How an antibody Fv meets one face of the cysteine protease Prp

An aspartate sits on a helix of this target with a valine just before it and a phenylalanine and a leucine a little further along, so a binder landing here must satisfy a negative charge and a greasy surface at once. The target is Prp, a bacterial cysteine protease that trims a ribosomal protein. Everything described here, structures and binding effects alike, is computed rather than measured. Residues are numbered sequentially along each chain, so antibody positions may differ from standard schemes.

Target, Prp: MINVSVQKDEIRVLGHSGYAPPGQDIVCAAVSTLTQGLIASIEGLTGDRPDYTIAPGVFILKIKDLSEKSKLLVDSFFLGICGVASTHPDYVRLV

Starting antibody, VH then VL: VH: QVQLQQSDAELVKPGASVKISCKASGYDFKYQFFHWAKQKPEQGLEWIGYILGLGANIKYNEKFKGKATLTADKSSSTAYMQLNSLTSEDSAVYFCKRNDLEHWGQGTTLTVSS VL: DIQMTQSPASLSVSVGETVTITCRASENIYSDLAWYQQKQGKSPQLLVYADDNSADGVPSRFSGSGSGTQYSLKINSLQSEDFGSYYCQHDNLYQQTFGGGTRLEIK

Predicted starting complex, target first:
């Protein structure tokens, strides 16, 4: 199960889907694409230096001091996550 | 600390419309789902629907399509539910709640009478 | 659409007794079930989430169990503050369905 939460000043995406073995897990691949794509977009498309942690089963992004461009990218990322959770509710949960 | 503050009790005539508000504090409103439930006196809870604080993702219980309209205003951190064509069957306490299960508004009592 | 059937609708019991409240789902809900307590005139309060996880501050006499389509809330050694209404809820982001409720009254 992947748990997505929004805390006061950060977004967390924690856990593993368990949909399929590593290398075959399309749910984990979709979530990883969204999280890594968000960081790459903030770094490549804005002037912000995002404060984040990425590790196996862990994505944490501090959202407090982001520019308006980065906030729009975070909004887009969150809508993408909602889409994955909608199609795979047993493997991705918004908490 | 997360709080959900609902608008005051309403007394309205049949056929009117009412808009109930749910003001959120403590978390980023945009990334939270807000659910609404109905509870008639001495009866159970009925789920009405939800809306994402960004305003894009809305779903209704089929029983409430056409009766309820959900909106969200991210600038004021407030979710709204409008109830249309009111009848005495709409008299109830209405709750907003977050998708985290623990945070409920205090309830808004709606009384529809002539 | 998932339907939740909760039983019993009411119970009259004494302090110190043990009770079990059940909910049946119309299809497998994969332990996505919560239990609430509601006092008259108040908002529901979470007791148990994800089938068997106790919410913070909930006394250990409350426990959830179940799987698939059958779920139960057990209250061991009832206290006077435990009287009120109880609701199960199938809880996922895209649909929420409440059981019909159980009114727990003092005998």
């Amino acid at each position: 199960m992947i748990n997505v939460s929004v805390q006061k000043d950060e977004i967390r995406v924690l856990g593993h889907s368990g949909y399929a073995p590593p290398g075959q897990d399309i749910v984990c691949a979709a979530v990883s694409t969204l999280t890594q794509g968000l960081i790459a977009s903030i770094e490549g498309l804005t002037g912000d230096r995002p404060d984040y942690t990425i590790a196996p089963g862990v994505f944490i992004l501090k959202i407090k001091d982001l520019s308006e461009k980065s906030k729009l990218l975070v909004d887009s990322f969150f809508l993408g996550i909602c889409g994955v959770a909608s199609t795979h509710p047993d493997y991705v949960r918004l908490v | 600390q997360v709080q959900l503050q609902q608008s005051d009790a309403e007394l309205v005539k049949p056929g009117a419309s009412v808009k109930i508000s749910c003001k959120a504090s403590g978390y980023d409103f945009k990334y939270q789902f807000f659910h609404w439930a109905k509870q008639k006196p001495e009866q159970g809870l009925e789920w009405i629907g939800y809306i994402l604080g960004l305003g894009a993702n809305i779903k209704y219980n089929e029983k409430f399509k056409g009766k309820a309209t959900l909106t969200a205003d991210k600038s004021s951190s407030t979710a709204y539910m409008q109830l249309n064509s009111l009848t005495s069957e709409d008299s109830a306490v209405y709750f907003c709640k977050r998708n985290d299960l623990e945070h409920w508004g205090q309830g808004t009592t709606l009384t529809v009478s002539s | 659409d998932i339907q939740m059937t909760q039983s019993p609708a009411s119970l009259s019991v004494s302090v110190g007794e043990t009770v079990t409240i059940t909910c049946r789902a119309s299809e497998n809900i994969y332990s996505d079930l919560a239990w609430y307590q509601q006092k008259q005139g108040k908002s529901p309060q979470l007791l148990v989430y994800a089938d068997d996880n106790s919410a913070d501050g909930v006394p250990s006499r409350f426990s959830g169990s179940g799987s698939g389509t059958q779920y139960s809330l057990k209250i061991n050694s009832l206290q006077s503050e435990d009287f009120g209404s109880y609701y199960c809820q199938h809880d996922n982001l895209y649909q929420q369905t409440f059981g019909g409720g159980t009114r727990l009254e003092i005998k």

The aspartate is the target's Asp75. In the starting model, VH does most of the work around it: Lys30 and Tyr31 in CDR-H1 reach Asp75, Leu54 in CDR-H2 lies against Asp75 and Leu79, and Phe33 covers Cys82 and Leu94. VL sits to the side, near Ser86 and Arg93. Each candidate below changes one or two residues of the best design so far, called the parent.

The first candidate carries VH Y31N. The parent's Tyr31, in CDR-H1, lies against the target's Val6, Val74, Asp75 and Phe78, and hydrogen-bonds to both the side chain and the backbone of Asp75. The mutation is predicted to diminish binding severely, and the parent stays. The model finds no trustworthy placement for Asn31. A likely reason is that asparagine is polar but lacks the aromatic ring that covers the greasy residues.

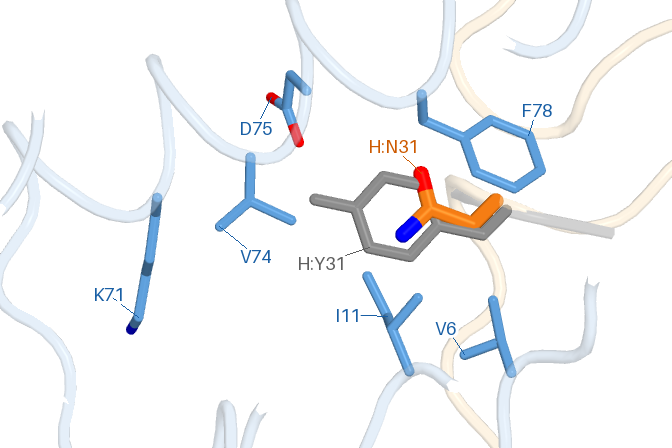
VH Y31N laid onto the parent's pose, with the old side chain gray, the new one orange and target residues, including Val6, Val74, Asp75 and Phe78, blue. Here and below, any dashes link polar atoms that lie close in one sampled model; the description keeps to bonds found in a majority of the models.

VH L54N comes next. Leu54, in CDR-H2, rests on the target's Asp75 and Leu79. Asparagine here brings another large predicted loss, so the parent is kept. Again the pose cannot be trusted in detail. Swapping a greasy side chain for a polar one beside Leu79 probably costs favorable contact.

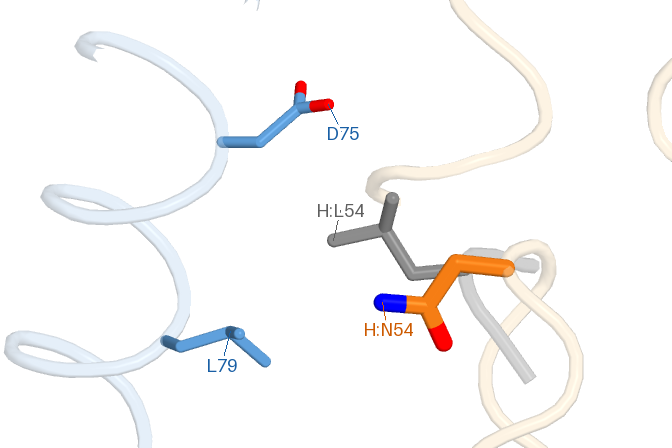
VH L54N laid onto the parent's pose, with the target's Asp75 and Leu79.

The third candidate moves to the light chain with VL Y94V. Tyr94, in CDR-L3, hydrogen-bonds to the backbone of the target's Cys82 and touches Ser86. This candidate scores above the parent in predicted binding and becomes the new parent. Val94 gives up the hydrogen bond but touches Pro89 as well as Ser86. It may be that a compact, greasy side chain suits this spot better than a large aromatic one.

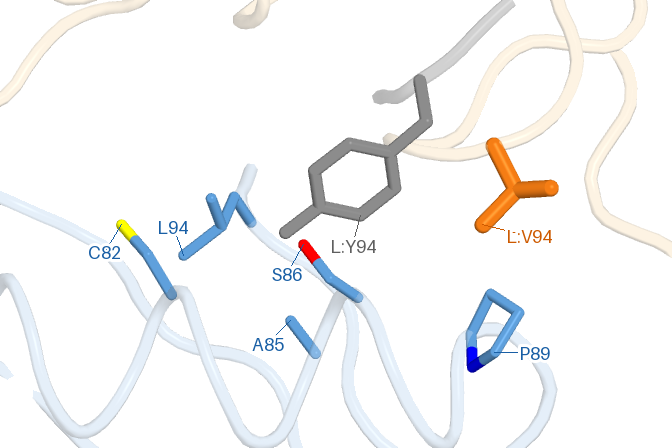
VL Y94V beside the target's Cys82, Ala85, Ser86, Pro89 and Leu94.

VH K30L tests the charge next to Tyr31. The parent's Lys30 forms a salt bridge with the target's Asp75, and leucine cannot. Even so, predicted binding is essentially unchanged, and the parent stays. Leu30 makes no lasting contact with the target, which suggests that this salt bridge adds little to the computed result.

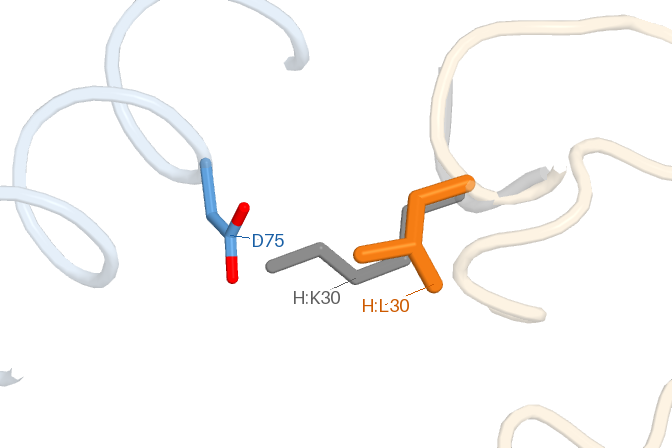
VH K30L near the target's Asp75.

At the same position, VH K30R keeps the positive charge but changes the group that carries it. The starting point is the same Lys30 salt bridge to Asp75. This mutation, too, is predicted to be tolerated, with no clear gain or loss, and is not carried forward. Arg30 rebuilds the salt bridge, as expected from its charge.

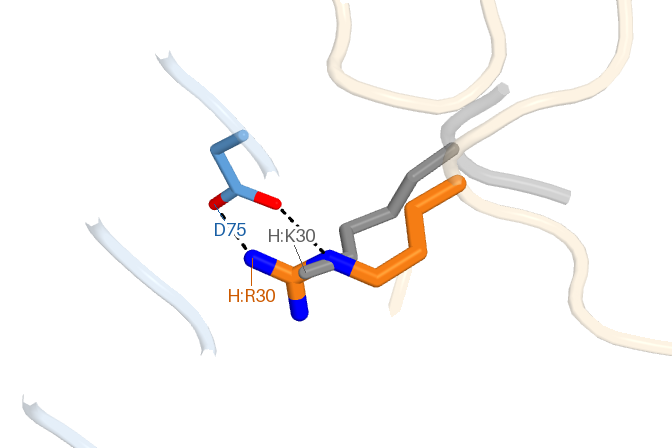
VH K30R near the target's Asp75.

The next candidate joins two light-chain mutations, VL Y30F + L93P. In the parent, Tyr30 in CDR-L1 touches the target's Asp90, while Leu93 in CDR-L3 lies against Ala85 and Leu94. Together the changes are predicted to be damaging, and the parent remains. Neither new side chain holds a lasting contact with the target. Lost coverage on this side fits the result, though the pair cannot show which mutation matters more.

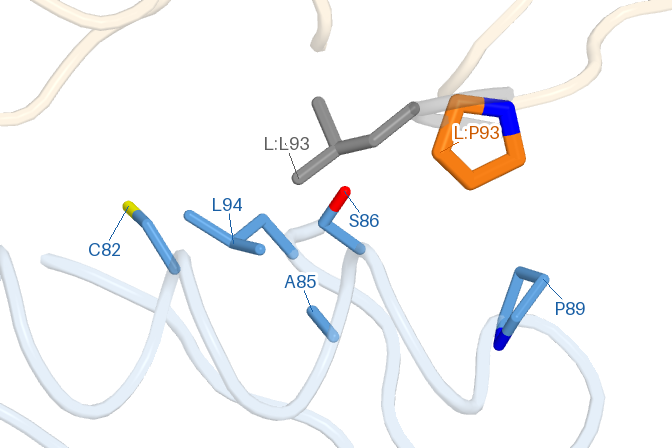
VL L93P beside the target's Cys82, Ala85, Ser86, Pro89 and Leu94.

Back in CDR-H2, VH L54R places a positive charge where the parent's Leu54 touches Asp75 and Leu79. With an acid so close, arginine might look attractive. The modelled interface deteriorates sharply instead, and the parent stays. No reliable pose emerges for Arg54. The likely cost is a charged side chain replacing a greasy one against Leu79.

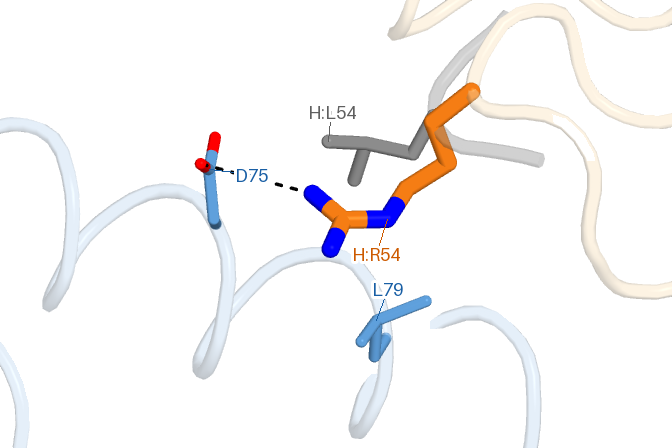
VH L54R with the target's Asp75 and Leu79.

VH F33V + L54Y alters two neighboring parts of the heavy-chain surface. Phe33, in CDR-H1, covers the target's Cys82 and Leu94, and Leu54 again touches Asp75 and Leu79. The pair scores far below the parent in predicted binding and is dropped. Yet Tyr54 keeps both of its contacts and adds a hydrogen bond to Asp75, and other new contacts appear, among them a salt bridge from VL Asp91 to the target's Arg93. Val33 keeps Leu94 but loses Cys82. That smaller reach may contribute, but the contacts do not account for so large a drop, nor do they separate the two mutations.

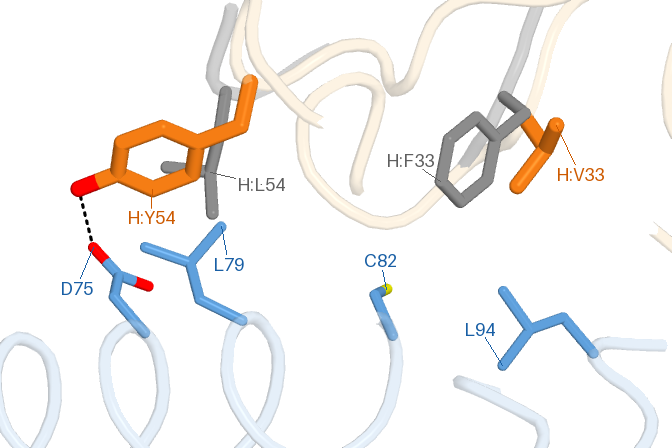
VH F33V and L54Y beside the target's Asp75, Leu79, Cys82 and Leu94.

Another pair is VH Y31K + VL Y30F. The parent's VH Tyr31 contacts Val6, Val74, Asp75 and Phe78 and hydrogen-bonds to Asp75; VL Tyr30 touches Asp90. A large predicted loss follows, and the parent is retained. Neither new residue has a dependable placement. Lysine could complement Asp75 by charge but offers no aromatic surface to the greasy neighbors, a plausible part of the loss, although the light-chain change is not isolated here.

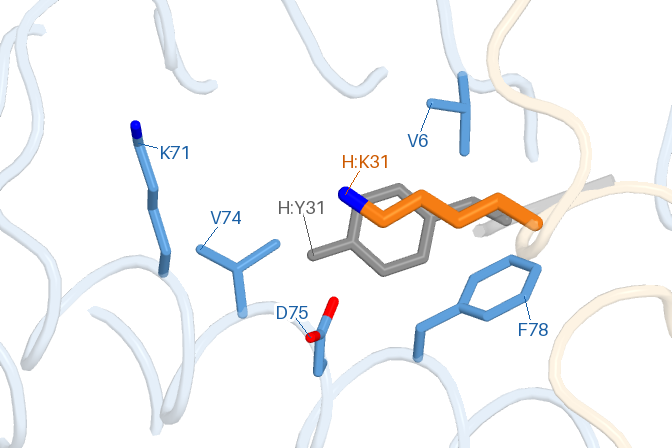
VH Y31K beside the target's Val6, Lys71, Val74, Asp75 and Phe78.

VH L54W then puts a large aromatic side chain where Leu54 meets Asp75 and Leu79. It is predicted to diminish binding, plainly though less drastically than asparagine or arginine did, so the parent holds. Trp54 retains both contacts, and VH Asn99 gains a hydrogen bond to the backbone of the target's Leu94. The contacts therefore do not explain the loss; the extra bulk is only a possible cause.

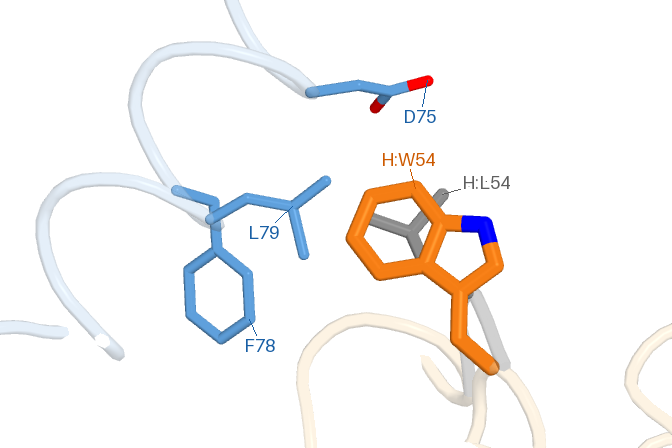
VH L54W beside the target's Asp75, Phe78 and Leu79.

With VH Y31V, the site of Tyr31 receives a small, greasy residue. The tyrosine's contacts with Val6, Val74, Asp75 and Phe78, and its hydrogen bond to Asp75, are all at stake. The candidate scores far below the parent in predicted binding, which stays in place. Val31 has no dependable pose. Valine is greasy, but it has neither the ring nor the hydroxyl of tyrosine, so it probably cannot serve both sides of this mixed surface.

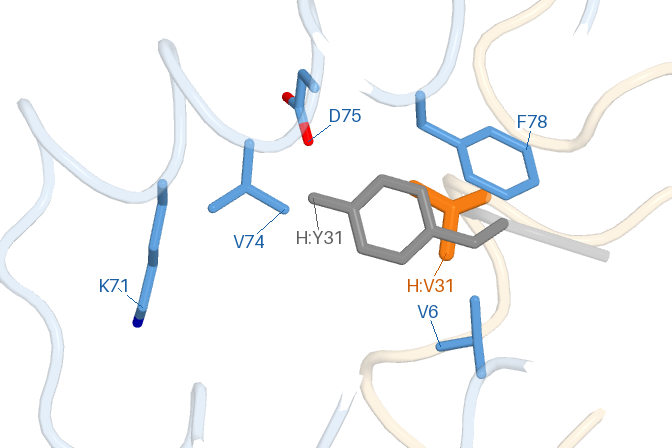
VH Y31V laid onto the parent's pose, with the target's Val6, Lys71, Val74, Asp75 and Phe78.

VL S31T is a gentler change in CDR-L1, adding one methyl group to a residue that has no lasting contact with the target. Predicted binding barely moves, and the parent is kept. Thr31 makes no lasting contact either, so a neutral result is unsurprising.

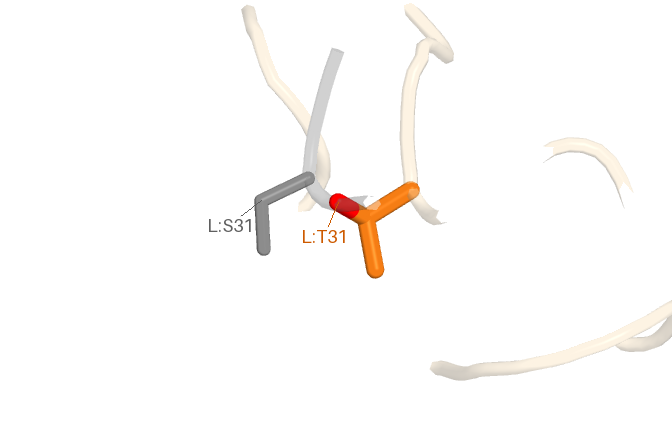
VL S31T, with no target residue close enough to be drawn.

VH Y31M + F33I changes two CDR-H1 residues together. Tyr31 has the contacts already described around Asp75, and Phe33 covers Cys82 and Leu94. The predicted loss is large, and the parent stays. Ile33 keeps both of Phe33's contacts, whereas Met31 touches only Val6 and Phe78 and loses the hydrogen bond to Asp75. The lost polar contact is a reasonable suspect, but the pair alone cannot assign blame.

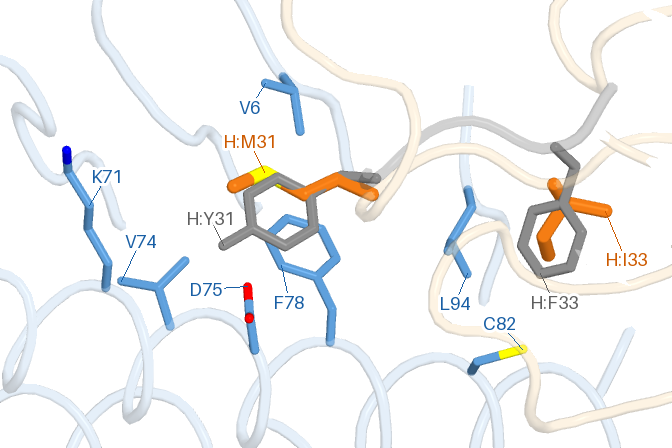
VH Y31M and F33I beside target residues including Val6, Asp75, Phe78, Cys82 and Leu94.

VH L54W + VL Y30F combines two mutations already seen in other settings. Leu54 touches Asp75 and Leu79; VL Tyr30 touches Asp90. The modelled interface deteriorates, and the parent remains. Trp54 and Phe30 keep those same contacts, and the VH Asn99 hydrogen bond to the backbone of Leu94 appears again. The contacts leave the loss unexplained, but it resembles that of L54W alone, so adding Y30F offers no evident rescue.

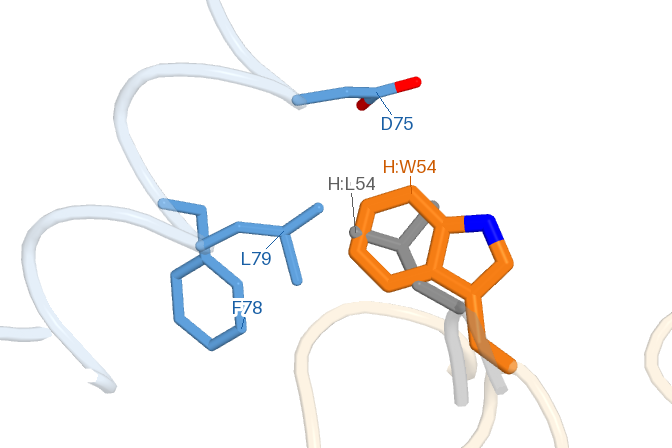
VH L54W beside the target's Asp75, Phe78 and Leu79.

VH F33I + VL Y30K again pairs the two chains. Phe33 covers Cys82 and Leu94, and VL Tyr30 touches Asp90. Together they are predicted to boost binding, and the candidate becomes the new parent. Ile33 preserves both contacts, Lys30 hydrogen-bonds to the target's Tyr91, and VH Tyr50 gains a hydrogen bond to Ser86. VH Leu52 shifts from Phe78 to Leu79 and Cys82, while VL Leu93 lets go of Leu94. The new polar contacts may help, but the gain belongs to the pair.

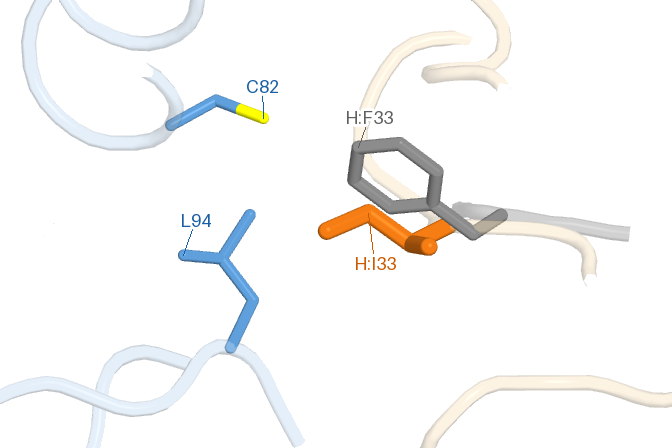
VH F33I beside the target's Cys82 and Leu94.

VH D28H changes the early part of CDR-H1, where the parent's Asp28 touches only the target's Val6. The mutation is predicted to be advantageous, and it is carried forward. His28 contacts Val6, Lys8 and Ile63 and hydrogen-bonds to the backbone of Gln7 and Lys8, while VH Tyr27 now touches Lys8. The salt bridge between VL Asp32 and Arg93 disappears. The wider contact made by histidine probably outweighs that loss.

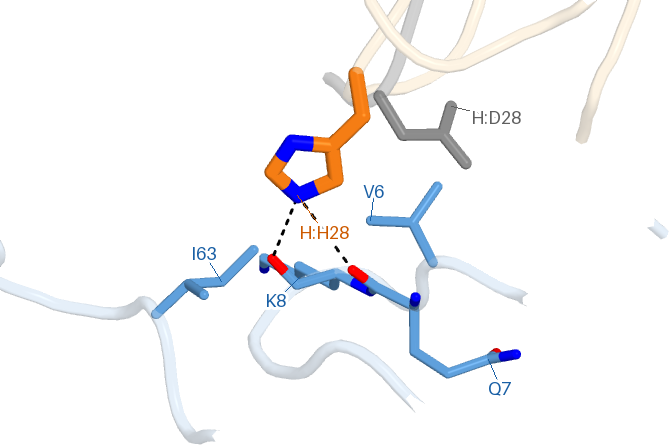
VH D28H beside the target's Val6, Gln7, Lys8 and Ile63.

This last candidate is the best overall. It carries VH D28H and F33I with VL Y30K and Y94V, and its predicted binding is far better than the starting design's. The model is confident of the interface, but whether the antibody really binds is unknown.

Final antibody, VH then VL: VH: QVQLQQSDAELVKPGASVKISCKASGYHFKYQIFHWAKQKPEQGLEWIGYILGLGANIKYNEKFKGKATLTADKSSSTAYMQLNSLTSEDSAVYFCKRNDLEHWGQGTTLTVSS VL: DIQMTQSPASLSVSVGETVTITCRASENIKSDLAWYQQKQGKSPQLLVYADDNSADGVPSRFSGSGSGTQYSLKINSLQSEDFGSYYCQHDNLVQQTFGGGTRLEIK

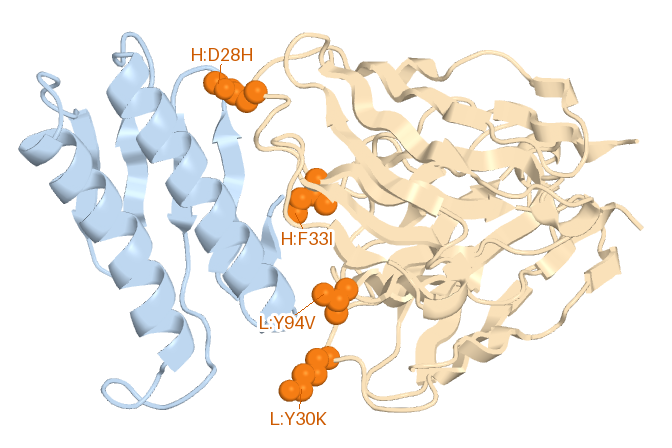
The whole final complex, with the target pale blue, the binder pale orange and the side chains that differ from the start shown as orange spheres.

What does this target want from a binder? The predictions favor keeping VH Tyr31, whose ring and hydroxyl together serve Asp75 and its greasy neighbors; every replacement tried there, alone or paired, came with a large predicted loss. They also favor leucine at VH 54: polar, charged and larger aromatic residues all fared worse, though tyrosine was tried only alongside F33V. At VH 33, isoleucine can hold Cys82 and Leu94, but its own effect was never isolated. VH 28 favors histidine, which can reach the strand around Val6 and Lys8. VH 30 is permissive, since losing its salt bridge to Asp75 changed little.

On the light chain, compact, greasy valine is favored at position 94, near Ser86 and Pro89. Lysine at position 30 is promising beside Asp90 and Tyr91, with the caution that it arrived together with F33I. Proline at 93 is best avoided for now, although it too was tested only in a pair. One weakness remains in the final model: VL Asp32 lies close to the target's Asp90, and two negative charges side by side are expected to repel.